Q: The target is a DUF4265 domain-containing protein from Bacteroidota.

Target sequence: MNYPDRIVLVLTYKHDPADEEIFTEKVDAEKVGDYYRLVHVPAFAPNIAYGDVVKVEFDEGEYHFDELMEESGFSVAHLVIRKQASKERIVAALNVFGCGVNTHVADNYVVVSIPPQLSYQPIRSYLYQAFDAGDIDFKDTISKIHRQQLE

Starting minibinder: MSPREELGREVERLAAELGERSPQALARALVAEVRSNPEALEVVLDFLRARLRESRDKYSRLFDYLAHYLGAPGVERVRVSQSRYWRRRHR

Folding the sequences together gives this model.
């Protein structure tokens, strides 16, 4: 079957293997050879990042994640905004660092993609400062490239 | 005892009852507290902050469930029994 140049990719995952509830999330992806590259940052799906190249399976009218083929090296931070008055300042600062910032998931939720060519330590320090100030709660998933920088 | 202190004790009680065994069940209970009493939101977020300060890795699942239940549109939730795709891939 000839797969299209652009798809809506379905990510299906659990946060806990024992859970009876699964989650699905949709992101855009673009064809790269026989595979697809994510062109949006996933809001919640674990273990996958902006720019990752994946194999897809077409099933019941939808394109599903099959297998990770190539890691992009992007890290991700997930922020719950605690003080809405601080949101614009935090988003602006992350944009100045060169991060991709998705503010369209929910009013109180921001997803930050951190390119592999950036130094993560200053960005992580900023996130910890915002956390310590009570502006956000956050978690990060650090790529292999960025983890090596922090070591 | 102040209302905030009462909410704090209730959150800690729920955490003791549910937290180690089911981050999902704890998150649902905390969201129910917030929905019934909006003043509980700051108490729940203070609780989450304290846990994340202890360990972001250990409390990552609690973070995810709270984020989903407090207002993360665009994510669909279904039971494993209702997903043919999941069952085929994970038999």
């Amino acid at each position: 079957m000839n797969y299209p140049d652009r798809i809506v990719l379905v990510l299906t995952y659990k946060h806990d293997p024992a859970d009876e509830e699964i989650f699905t999330e949709k992101v855009d992806a673009e064809k790269v050879g026989d595979y697809y590259r994510l062109v949006h940052v996933p809001a919640f799906a674990p273990n996958i990042a902006y720019g990752d190249v994946v194999k897809v399976e077409f099933d019941e009218g939808e394109y599903h994640f099959d297998e990770l083929m190539e890691e992009s090296g992007f890290s991700v931070a997930h922020l719950v905004i605690r003080k809405q008055a601080s949101k614009e300042r935090i988003v602006a600062a992350l944009n100045v660092f060169g991060c991709g910032v998705n503010t369209h998931v929910a009013d109180n939720y921001v997803v930050v993609s951190i390119p592999p060519q950036l130094s993560y330590q200053p960005i992580r320090s900023y996130l910890y400062q915002a956390f310590d100030a009570g502006d956000i709660d956050f978690k990060d998933t650090i790529s292999k490239i960025h983890r090596q920088q922090l070591e | 005892m102040s209302p905030r202190e009462e909410l704090g004790r209730e959150v800690e009680r729920l955490a003791a009852e549910l937290g180690e065994r089911s981050p999902q069940a704890l998150a649902r209970a905390l969201v129910a507290e917030v929905r019934s009493n909006p003043e509980a939101l700051e108490v729940v977020l203070d609780f989450l902050r304290a846990r994340l300060r202890e360990s972001r890795d250990k409390y990552s699942r609690l973070f995810d469930y709270l984020a989903h239940y407090l207002g993360a549109p665009g994510v669909e939730r279904v039971r494993v029994s209702q997903s043919r795709y999941w069952r085929r891939r994970h038999r």

A: All structures and binding changes here are computed predictions, not laboratory measurements.

Q: What is the expected binding outcome of Phe63Tyr/Trp86His in the binder?

A: Probably diminished binding, so the starting design remains the parent, the best so far. Its Phe63 packs against target His78, Val80 and Phe138, and its Trp86 against target Tyr13 and Ile22. The variant cannot be placed reliably, leaving the cause unclear.

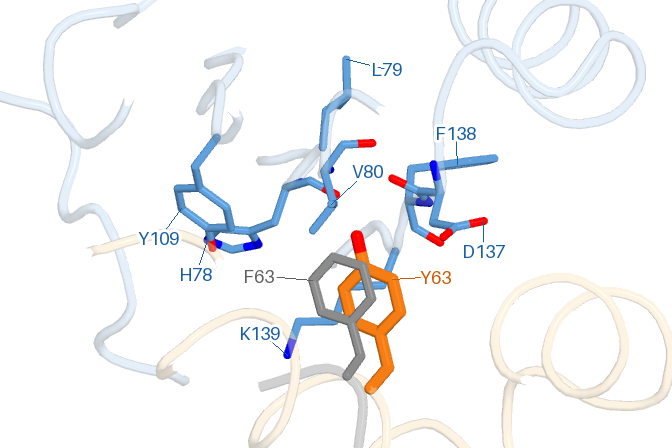
Phe63Tyr overlaid on the parent's pose near target His78, Val80 and Phe138, with the old side chain gray, the new orange and target residues blue. Each close-up shows one of several predicted models, with close polar atoms joined by dashes; the discussion ignores those that don't recur across predictions.

Q: What would you anticipate from His68Trp/Arg79His?

A: Essentially no predicted change, so the parent stays. His68 hydrogen-bonds to target His15 and touches Phe23 and Phe44; tryptophan keeps only Phe23, suggesting some tolerance here. Binder position 79 goes from grazing the target to resting against its Glu20.

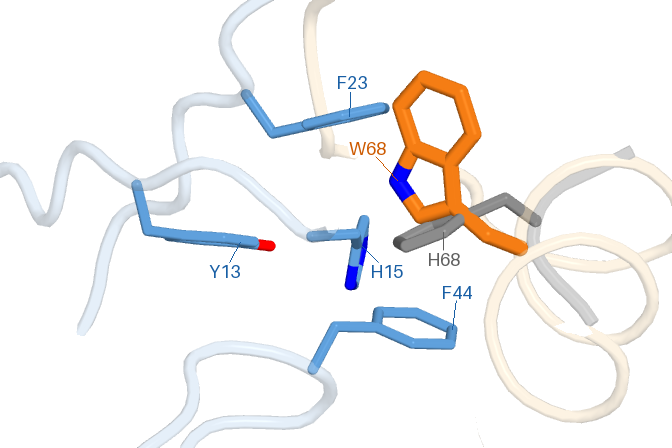
His68Trp beside target His15, Phe23 and Phe44.

Q: How does Phe63Gly/Glu76Leu compare with the parent in affinity?

A: It is predicted to fall short. Glycine removes the ring at 63, and leucine cannot reproduce Glu76's side-chain hydrogen bond to target Thr24. Either could matter, but there is no dependable pose to tell.

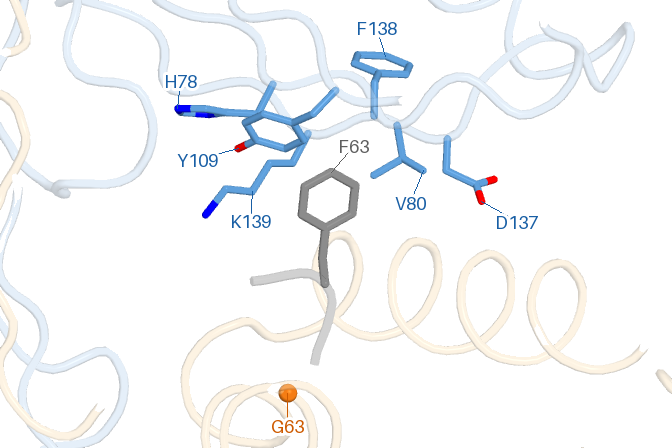
Phe63Gly overlaid on the parent's pose near target His78, Val80 and Phe138.

Q: Is Gly71Val/Val75Leu likely to strengthen binding?

A: Yes, by a large predicted margin, and this becomes the parent. Gly71, in helix 4, hardly reaches the target, whereas valine meets its Val80, Asn108 and Tyr109. Leu75 keeps target Phe44 but loses Phe23. Filling space at 71 plausibly helps, though neither substitution is tested alone.

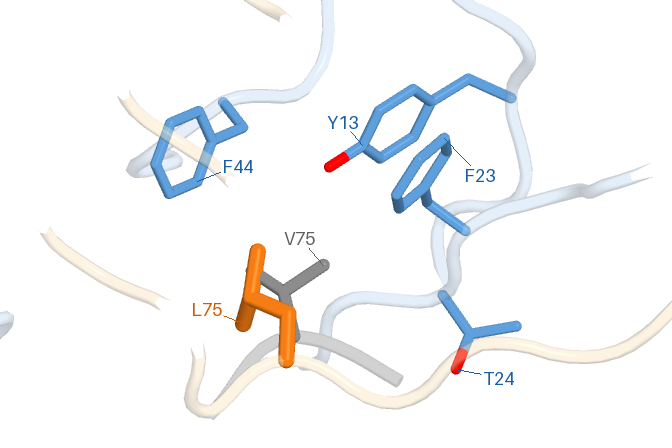
Val75Leu beside target Phe23 and Phe44.

Q: What happens to binding with Arg49Ser/His68Glu?

A: It likely stays put, and so does the parent. Ser49 trades arginine's hydrogen bonds to the target backbone for bonds to target Arg82 and Asp137. Glu68 retains target Phe23 and Phe44 and adds hydrogen bonds to Tyr13 and His15. The new polar contacts may offset the losses.

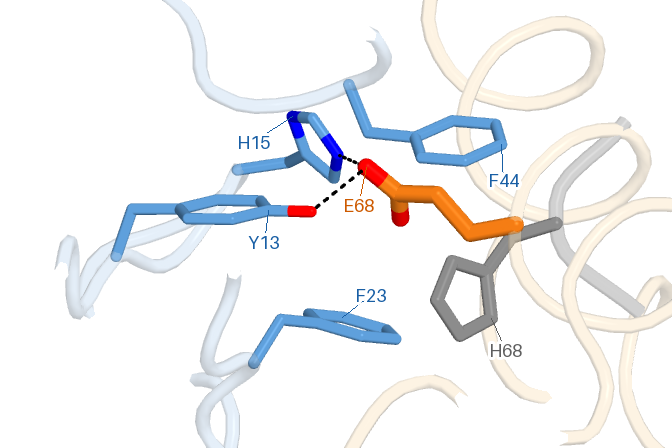
His68Glu among target Tyr13, His15, Phe23 and Phe44.

Q: In what direction, if any, would Leu52Phe/Tyr69Asp move binding?

A: Sharply downward, in the prediction. Phe52 keeps leucine's contact with target Phe131 but loses Asp137. Tyr69 lies against target Phe23, while aspartate finds no steady partner and may be unwelcome near the target's acidic loop.

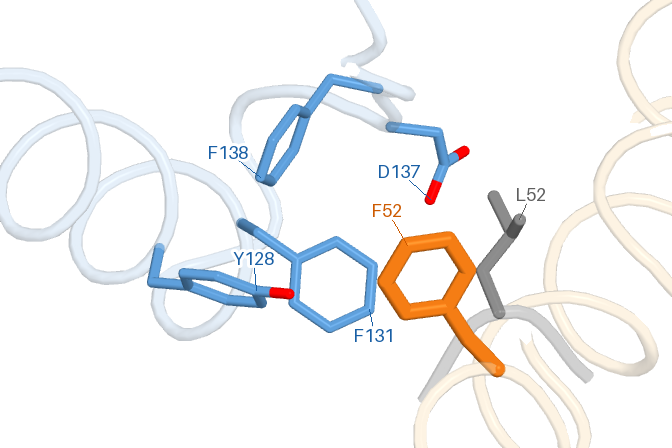
Leu52Phe beside target Phe131 and Asp137.

Q: What outcome is expected for Leu75Tyr/Tyr85Phe?

A: Probably improved binding, making this the new parent. Tyr75 keeps target Phe44, adds Ala43 and Val105, and hydrogen-bonds to Glu25, so a ring with a polar tip seems to suit this patch. Phe85 leaves target His64 and a hydrogen bond to the Phe65 backbone for Thr12 and Ile22. Either substitution could contribute.

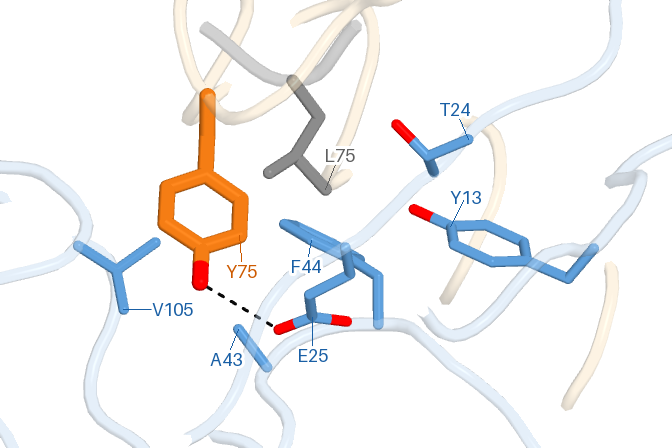
Leu75Tyr among target Glu25, Ala43, Phe44 and Val105.

Q: If you tried Leu52His/Arg79Leu, what would you anticipate?

A: A steep decline in predicted binding. His52 retains target Phe131 and adds a hydrogen bond to Tyr128, while position 79 shifts from target Glu21 to Glu20. Polarity on that aromatic surface, or losing a positive charge beside the glutamates, may be costly.

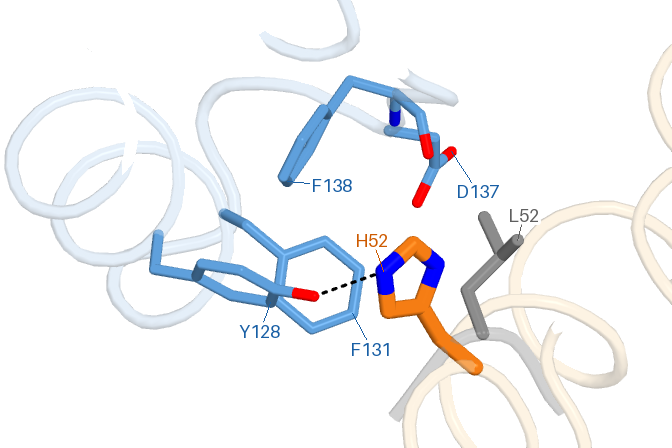
Leu52His beside target Tyr128 and Phe131.

Q: How does Asp46Tyr/Val78Met measure up to the parent?

A: Its predicted affinity falls far short. Asp46 forms a salt bridge with target Arg82, which tyrosine only brushes. Binder position 78 makes little contact either way, so the lost charge pair is the likelier cause.

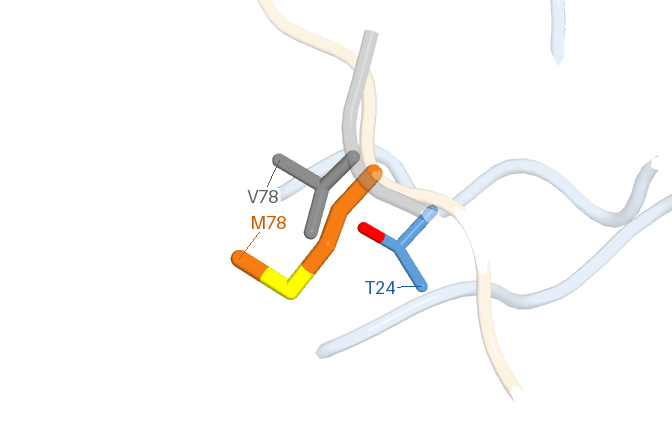
Val78Met beside target Thr24.

Q: Is Val80Tyr/Phe85Thr likely to tighten binding?

A: No, it is probably neutral, and the parent stays. Binder position 80 touches target Ile22 with either side chain, while Thr85 gives up target Thr12 and Ile22. The ring at 85 may be dispensable, unless Tyr80 compensates.

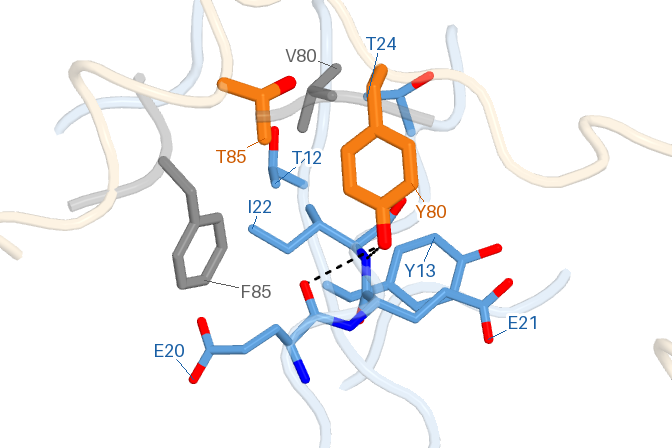
Phe85Thr and Val80Tyr near target Thr12 and Ile22.

Q: What becomes of binding with Arg49Ile/Tyr69Lys?

A: It likely drops a long way. Ile49 still touches target Phe131 but loses arginine's backbone hydrogen bonds and its salt bridge to target Asp137. Lys69 pairs with target Glu21 but abandons His15 and Phe23. Lost polar bonds at 49 and lost ring packing at 69 are both plausible causes.

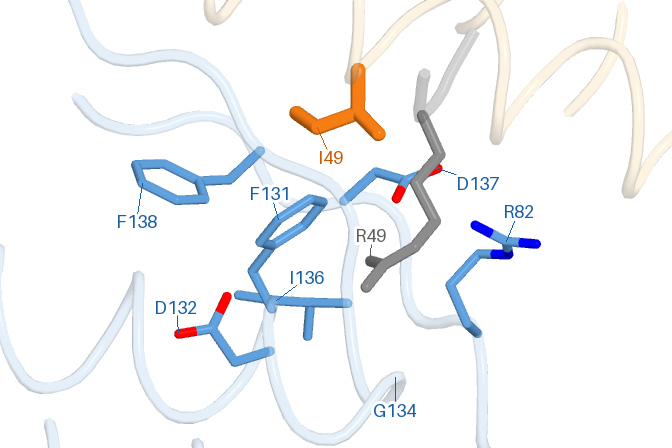
Arg49Ile among target Phe131, Asp132, Ile136 and Asp137.

Q: Which way, if any, would Phe63Ala/Arg87Lys move binding?

A: Far downward, as modelled, with no trustworthy pose. In the parent, Arg87 pairs with target Glu60, and lysine preserves the charge. Alanine strips away the well-packed Phe63 ring, making it the stronger suspect.

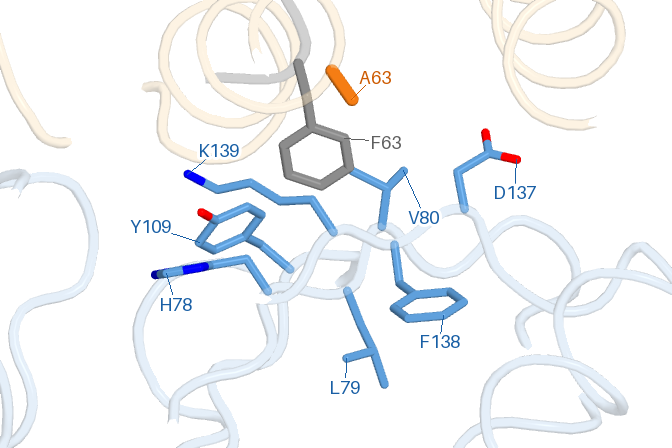
Phe63Ala overlaid on the parent's pose near target His78, Val80 and Phe138.

Q: What is the expected outcome of Ala72Met/Phe85Ser?

A: Probably much diminished binding. Met72 touches target Phe44, as alanine does. Ser85 exchanges target Thr12 and Ile22 for a hydrogen bond to the Phe65 backbone. Since the Thr85 variant tolerates losing the ring, bulk at 72 may be responsible, though the contacts do not show it.

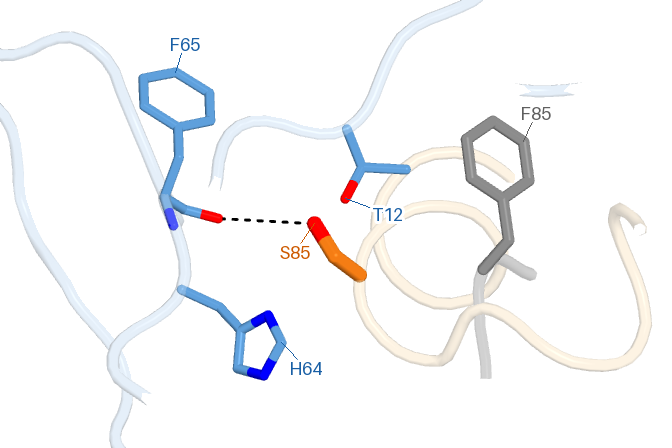
Phe85Ser near target Thr12, His64 and Phe65, with the parent overlaid on the new pose.

Q: What would you anticipate for Glu42Asp/Leu45Val?

A: A large predicted decline. Both substitutions shorten helix 3 side chains facing target Arg82. Asp42 loses its salt bridge, Val45 keeps contact but loses a backbone hydrogen bond, and binder Asp46's salt bridge also disappears. Reach seems to matter as well as charge.

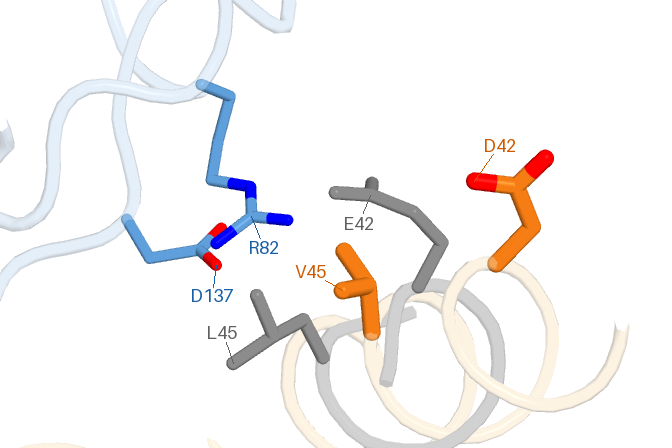
Leu45Val and Glu42Asp near target Arg82 and Asp137.

Q: How does Ala72Phe/Arg77Trp compare with the parent?

A: It falls well short in computed affinity. Phe72 adds target Val105 to alanine's Phe44 contact, while Trp77 keeps target Phe23 but loses the salt bridge to Glu21. The lost charge, or bulk at 72 again, may outweigh the added packing.

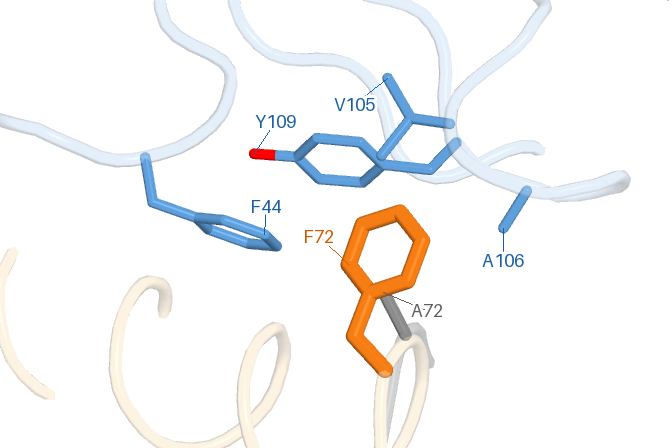
Ala72Phe beside target Phe44 and Val105.

Q: Would Ala67Leu/His68Leu strengthen binding?

A: No, it probably weakens it. Leu67 keeps target Tyr109 and adds Phe44. Leu68 preserves histidine's packing but cannot hydrogen-bond to target Tyr13 and His15. The tolerated Trp68 also lacks those bonds, so crowding at 67 is a possible, unproven explanation.

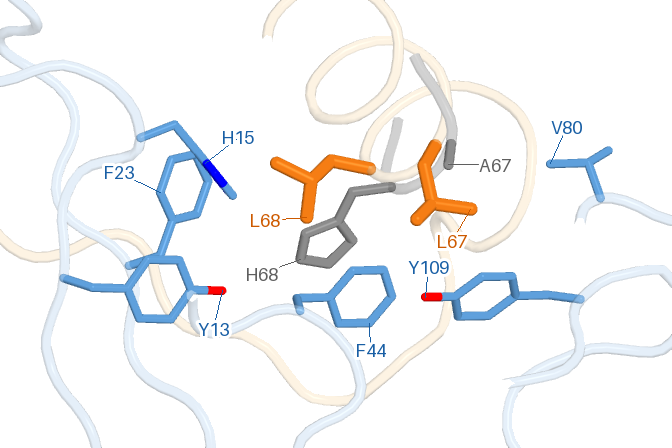
His68Leu and Ala67Leu near target His15, Phe23, Phe44 and Tyr109.

Q: Which design comes out best overall?

A: The one carrying Gly71Val/Val75Tyr/Tyr85Phe, with a confidently modelled interface and far better predicted binding than the start.

Final sequence: MSPREELGREVERLAAELGERSPQALARALVAEVRSNPEALEVVLDFLRARLRESRDKYSRLFDYLAHYLVAPGYERVRVSQSRFWRRRHR

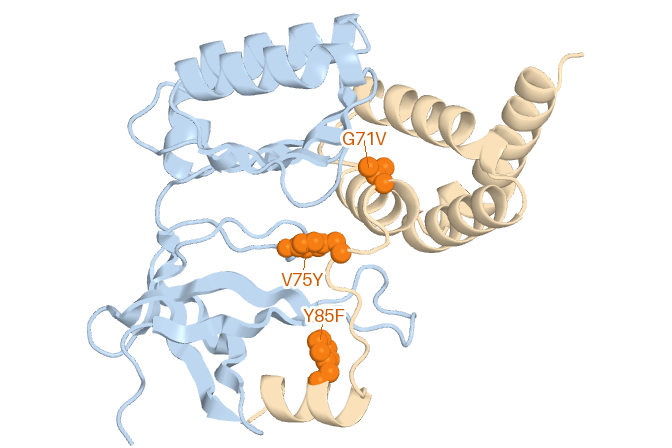
The final complex, target pale blue and binder pale orange, with side chains that differ from the start as orange spheres.

Q: What does this target want from a binder?

A: With the caveat that every substitution comes paired, the predictions favor a helix 4 with Phe63 against the target's strands, Tyr69 against its His15 and Phe23, and Val71 reaching its Val80 and Asn108. In the following loop, they favor a small Ala72, Tyr75 bridging target Phe44 and Glu25, and a positive Arg77 by target Glu21.

On helix 3, they favor Glu42, Leu45 and Asp46 around target Arg82, a hydrogen-bonding side chain at 49, and leucine at 52 against target Phe131. Binder positions 68, 80 and 85 look more forgiving. The predictions argue against replacing Phe63, putting a charge at 69, enlarging 72, placing a ring at 52, or shortening the side chains that hold target Arg82.